The target is a hemerythrin-like domain-containing protein from Hydrogenophaga.

Target sequence: MNPGADEGADGPLVWDDRLDSGVLAIDLQHRVLFQLLQRVASIQPADSGTALDEVLAQLQTYADYHFRYEEAWMLRQQADATTHAQHLRLHSGFVERLSAMKLQLEQGRLTILDLERFLRRWLIGHILEQDMPIIRRVQAQAPAS

Starting minibinder sequence: LFKKVLKKYKKILENGKFKNKKIKKTAKKKYKKALKKLNEIAGGDDDDLDQLDDVDDFDLLKQPGFDDFQDALVEVVEYMSEDLGISQ

Predicted complex (target, then binder):
Amino acid sequence: MNPGADEGADGPLVWDDRLDSGVLAIDLQHRVLFQLLQRVASIQPADSGTALDEVLAQLQTYADYHFRYEEAWMLRQQADATTHAQHLRLHSGFVERLSAMKLQLEQGRLTILDLERFLRRWLIGHILEQDMPIIRRVQAQAPAS
Amino acid sequence: LFKKVLKKYKKILENGKFKNKKIKKTAKKKYKKALKKLNEIAGGDDDDLDQLDDVDDFDLLKQPGFDDFQDALVEVVEYMSEDLGISQ
């Protein structure tokens, strides 16, 4: 017997110091996204209708805000056109994937746990593998004071 | 989250080294704007951060004025972290 709904859905999404980049506005926005993901992880299957829709709408809205800020920040910091285009594609791909998974959830073909796992992997991977290398390169180039 | 960030920058305004008085004055103005916006969406009527201890961050994100607050907060963070050279 597997009462999967009561396992806490992979435990809490816990902020890790490796996610802190030192660009404080970006770090703040990543922490907001983290809290929205924690909210998704906390939604009980019995309460998943309107509550889940609301959290996912806020997540998408805030992700759009964050993506635009990050893209503008990268342009100010000398990111090239290829890097900028790559981030646009990644951001669009996330939105498309989230919409598809939300529909599959409504049809009973995914669990909230599956969705949370995707969002967690995407956010952490995006920060560590794509945002962080650019930020660290910019920081290494910045003059003192 | 948002309360913690504003408390951090309140301490920096009180104790931080600023390049000159104009920069500190501008930073304080931006901080006060962000705090005012936060209190408007959280239902507070004063500058006291302690009234926000019980406010869920998700409830703030849902408020119509959250975008204005977020913009004001980002301005504080950018101004005080990038333009001021605060490291101590």

All structures and binding outcomes here are computed predictions, with no experiments behind them.

Trial 1 makes K8N/K62N in the binder, and predicted affinity is essentially unchanged. In helix 1, K8 only grazes target L24, and N8 has no lasting contact. In helix 3, position 62 trades a salt bridge with target E54 for hydrogen bonds to E54 and Q58, which may compensate. The starting design remains the running best.

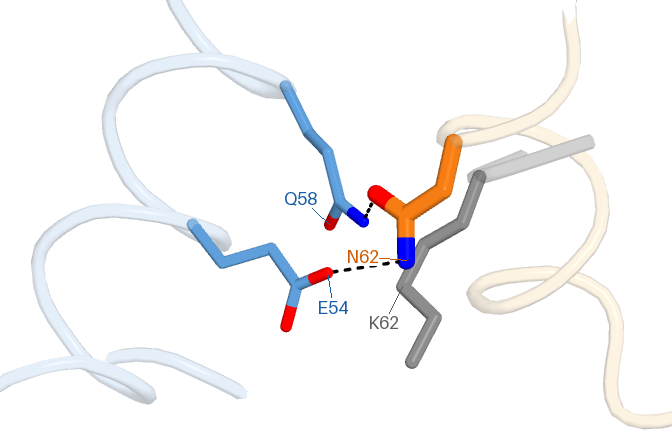
K62N beside target E54 and Q58, with the old side chain gray, the new one orange and target residues blue. Here and below, any dashes link polar atoms that lie close in one sampled model; the text counts only contacts that most of the models share.

Trial 2, K62H/V77K, is predicted to bind far worse. Binder V77, in helix 4, normally rests against target L24 and A25, but the variant cannot be placed reliably. A charge on this nonpolar patch is a plausible cause, although histidine may also replace K62 poorly.

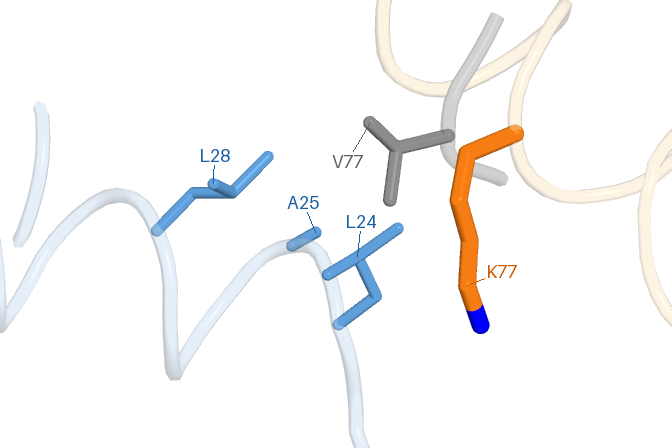
V77K with target L24, A25 and L28.

Trial 3 makes Y9Q alone, and predicted affinity is much lower. Binder Y9 only brushes target L24, so its contacts do not explain why the variant has no dependable binding mode. The ring may instead support the binder's own fold.

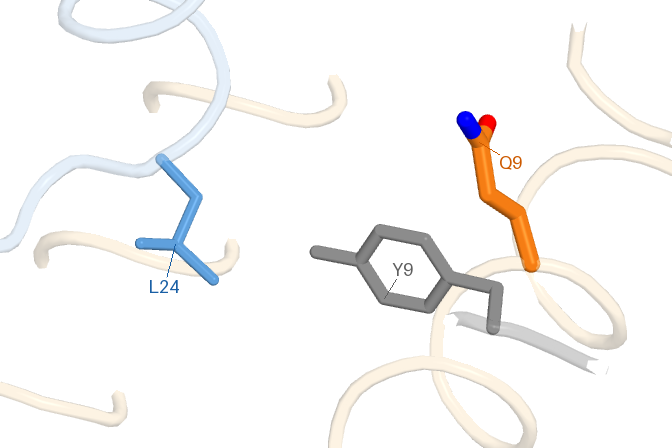
Y9Q laid onto the earlier design's pose, near target L24.

Trial 4, L61M/V74L, outperforms the running best in silico. In helix 3, M61 keeps the leucine's contacts with target V32 and L36 and also reaches Y62. In helix 4, where valine met only target Y69, L74 adds A25, Q29 and Y65. The longer side chains probably fill the interface more fully, though their contributions cannot be separated. Both are carried forward.

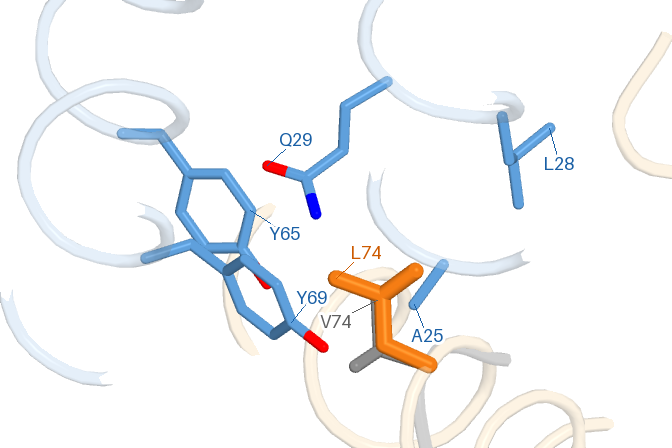
V74L among target A25, L28, Q29, Y65 and Y69.

Trial 5 introduces L74F/S81F, and the design is less likely to bind, by the model. Binder F74 adds target L28 to the leucine's partners, but neighboring L73 loses that same contact. Farther along helix 4, S81 sat against target L24, whereas F81 merely skims G22. One or both rings may be too bulky.

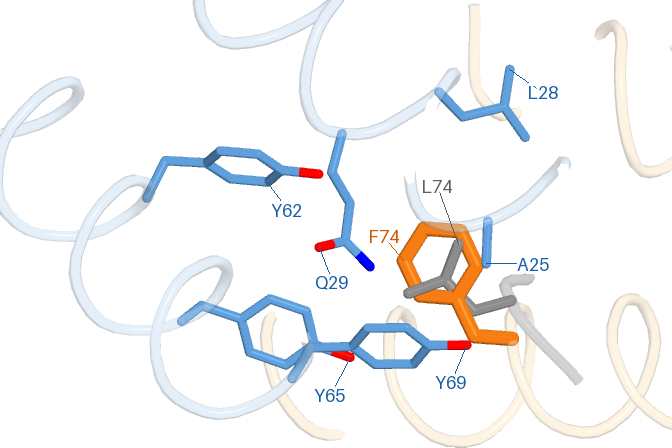
L74F among target A25, L28, Q29, Y62, Y65 and Y69.

With L1M/D57N in trial 6, predicted affinity is lower. At the binder's N-terminus, M1 retains target L28, R31 and V32 and adds Q35. In helix 3, N57 keeps the aspartate's hydrogen bond to target Q35. Binder K62 slips away from target Q58, but these small shifts offer no clear explanation.

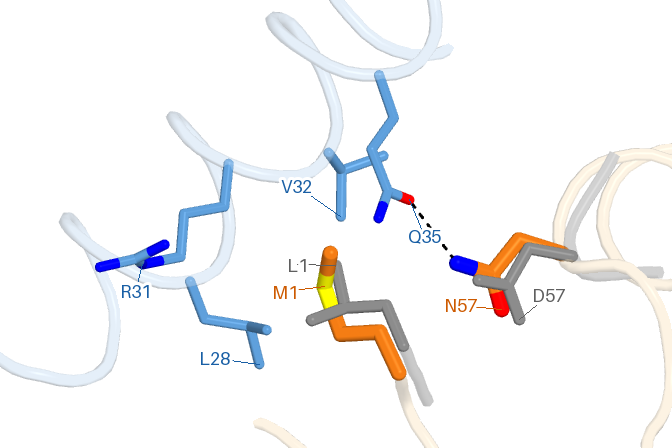
L1M/D57N near target L28, R31, V32 and Q35.

Trial 7, K62Y/V77D, underperforms badly in silico. No reliable complex emerges. As in trial 2, a charge replaces the binder valine facing target L24 and A25, suggesting that neither sign suits this patch. Both trials also remove K62 and its salt bridge to target E54, so the cause remains uncertain.

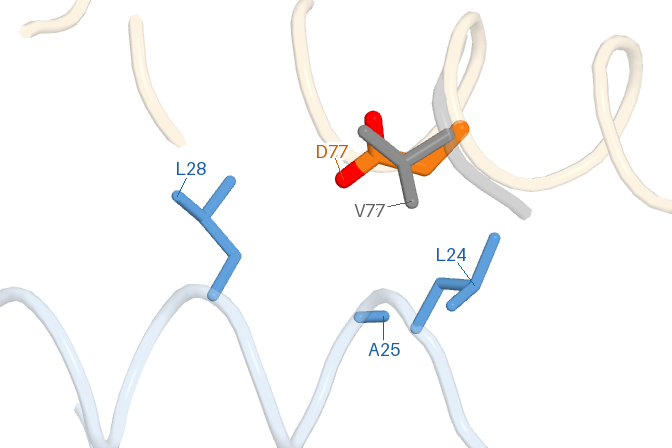
V77D laid onto the earlier design's pose, with target L24, A25 and L28.

Trial 8 makes D56S/D57L and is predicted to bind worse. Binder D56, in the loop before helix 3, forms a salt bridge with target R39 that serine cannot. L57 gives up the hydrogen bond to target Q35 and lies against V32 and L36, while binder M61 loses V32 and F66 loses target Y62. The new nonpolar contacts apparently fail to repay these losses.

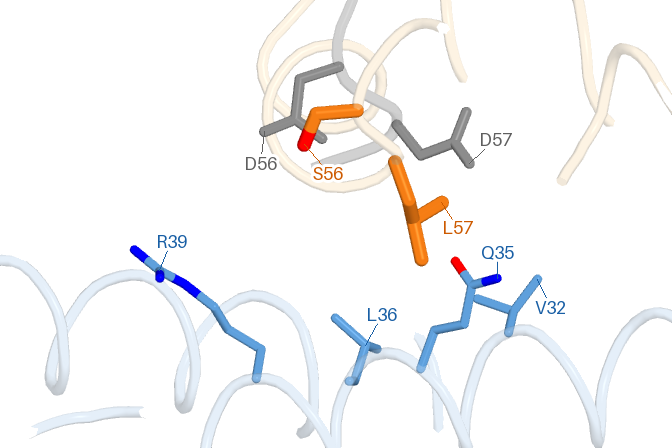
D56S/D57L with target V32, Q35, L36 and R39.

In trial 9, D67Q/L74F leaves predicted affinity about level. In helix 4, Q67 reaches target Y65, where the aspartate had no stable partner. F74 again takes up target L28 as binder L73 releases it. This casts suspicion on S81F in trial 5, unless Q67 is offsetting a cost of F74. The running best stands.

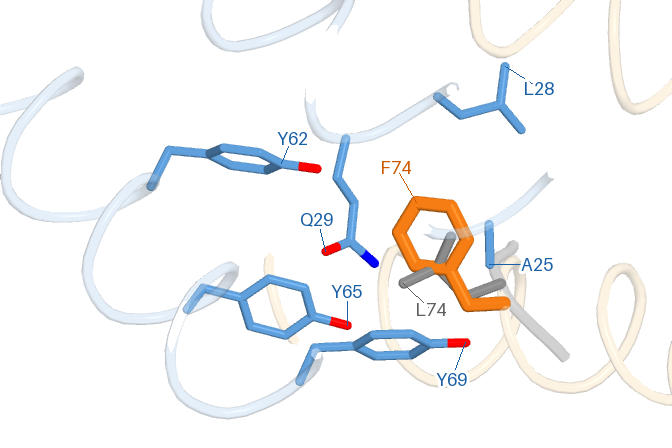
L74F beside target A25, L28, Q29, Y62, Y65 and Y69.

Trial 10, D56N/L73N, is far less likely to bind, by the model. The variant finds no trustworthy placement. It removes both the charge that pairs with target R39 and the helix 4 leucine that covers target L28. Position 56 also lost its charge in trial 8 with milder effect, so a polar residue at 73 may account for the severity.

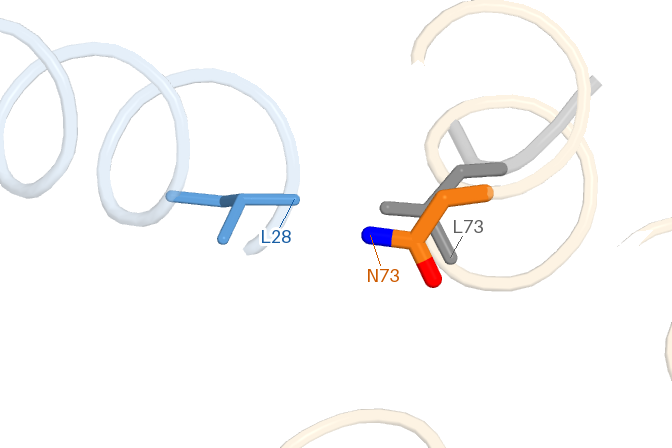
L73N next to target L28.

Trial 11 makes D67Y, and predicted affinity is higher. Where the binder's aspartate had no steady contact, tyrosine lies against target T61, Y62 and Y65 and hydrogen-bonds to the backbone of Y62. A ring bearing a hydroxyl seems well matched to this aromatic, partly polar surface. As the only substitution, D67Y earns the credit and joins the running best.

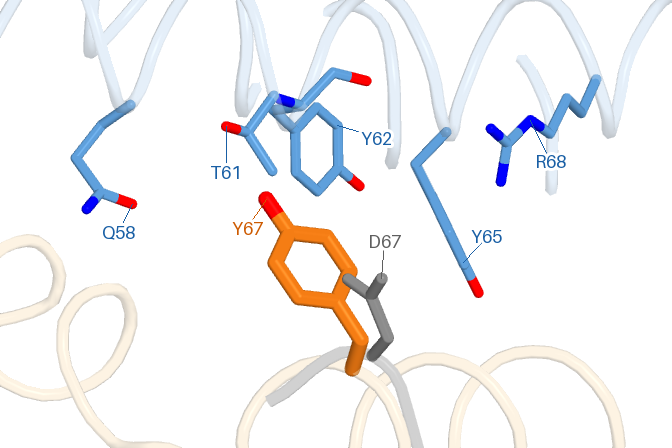
D67Y with target Q58, T61, Y62, Y65 and R68.

Trial 12, L74Y/E78K, performs about as well as the running best in silico. Binder Y74 adds contact with target L28 and a hydrogen bond to Y62. One helical turn away, K78 loses the glutamate's hydrogen bond to target Y69 and brings a positive charge close to target R76. A gain and a loss may cancel, and neither substitution is kept.

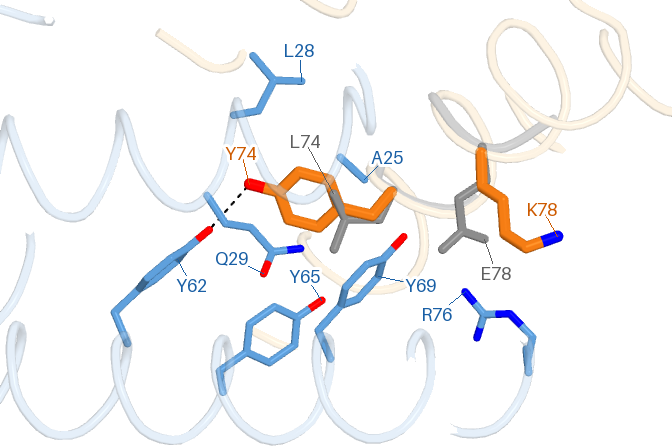
L74Y/E78K with target A25, L28, Q29, Y62, Y65, Y69 and R76.

Trial 13 makes Q63S, with no appreciable change in predicted affinity. Neither side chain at this binder loop position engages the target steadily, which fits the result. Q63 stays.

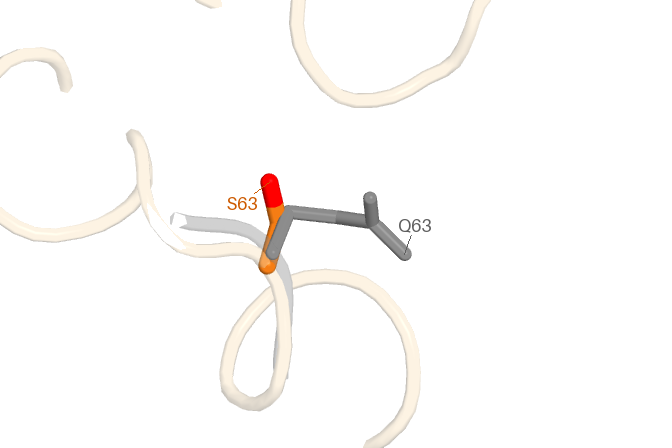
Q63S, with no target residue close enough to be drawn.

Trial 14, L1N/D83N, is predicted to bind better. Binder L1 touched target L28, R31, V32 and Q35, whereas N1 only grazes Q35. Position 83, in helix 4, has no steady contact before or after. Elsewhere, binder V5 gains target L28 and I86 gains L24, so the binder may settle more favorably, though neither substitution can be credited alone. Both are carried forward.

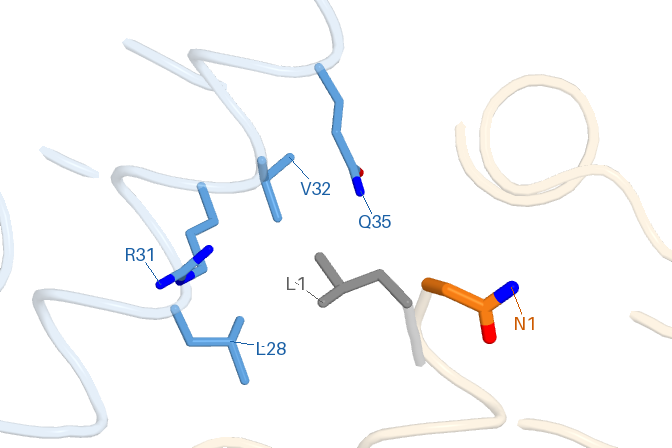
L1N near target L28, R31, V32 and Q35.

Trial 15 makes N1Y, which underperforms in silico. Binder Y1 restores the contacts that leucine once made, but the salt bridge between binder E78 and target R76 disappears. A bulky N-terminal residue may shift the binder at the expense of more useful interactions. Touching more of the target does not guarantee a better prediction.

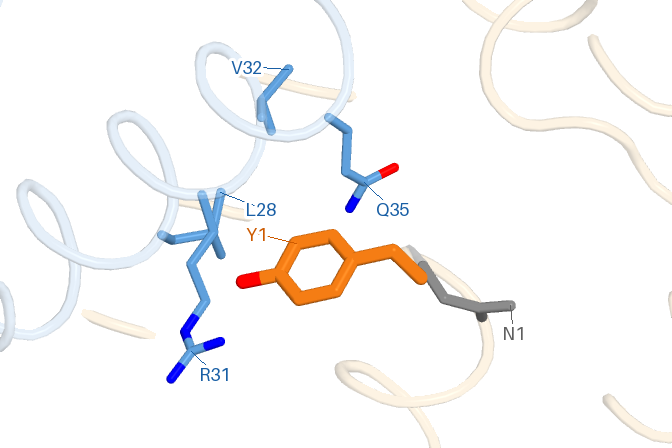
N1Y near target L28, R31, V32 and Q35.

With D71F in trial 16, predicted affinity is far lower. Binder D71, in helix 4, hydrogen-bonds to target Y65, while F71 only leans against it. Binder M61 also loses contact with target Y62, and Y67 loses its hydrogen bond to that residue's backbone. The aspartate probably holds this region in register through polar bonds that a phenyl ring cannot supply.

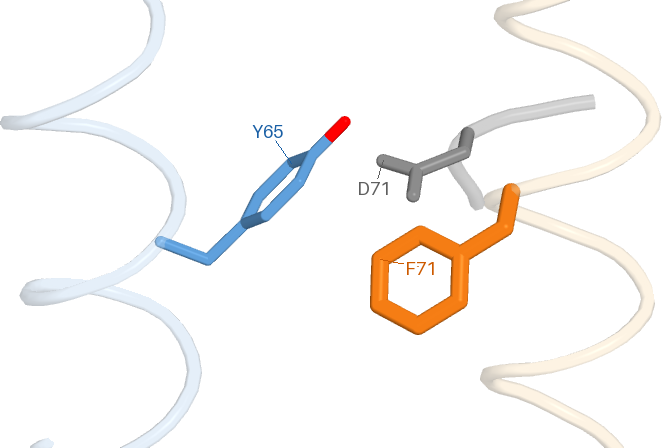
D71F beside target Y65.

The best design overall comes from trial 14. It carries L1N/L61M/D67Y/V74L/D83N, has a confidently modelled interface, and is predicted to bind far better than the starting design.

Final sequence: NFKKVLKKYKKILENGKFKNKKIKKTAKKKYKKALKKLNEIAGGDDDDLDQLDDVDDFDLMKQPGFYDFQDALLEVVEYMSENLGISQ

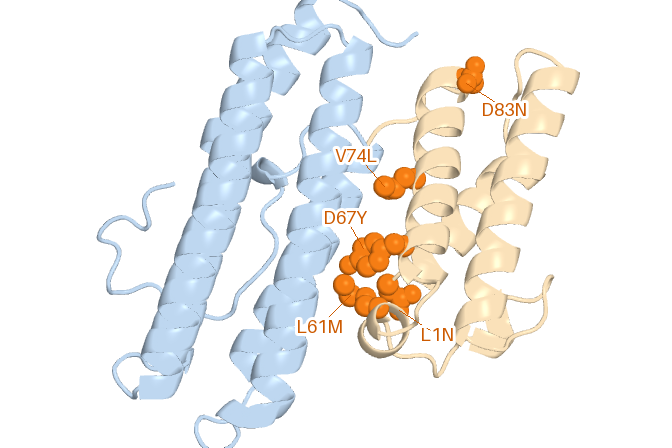
The whole final complex, with the target pale blue, the binder pale orange and side chains that differ from the start as orange spheres.

For this target, the predictions favor a binder that covers the nonpolar surface of L24, A25, L28, V32 and L36 and engages the tyrosines Y62, Y65 and Y69. Binder F2, V5, F58, M61, V77 and I86 cover the first surface, while F66, Y67, Q70 and L74 meet the tyrosines. The clearest individual preferences at this aromatic patch are tyrosine over aspartate at binder position 67 and hydrogen-bonding aspartate over phenylalanine at 71. Methionine at 61 and leucine at 74 are favored as a pair, and aromatic residues at 74 bring no evident further gain.

Around these contacts, the best model pairs binder D56 with target R39, binder K62 with target E54, and binder E78 with target R76, although the last two can be given up in some combinations. The predictions favor keeping binder Y9 and choosing asparagine over tyrosine at position 1. With less certainty, because the substitutions came in pairs, they also favor avoiding a charge at binder position 77, a polar side chain at 73, a large ring at 81, and the joint loss of the aspartates at 56 and 57.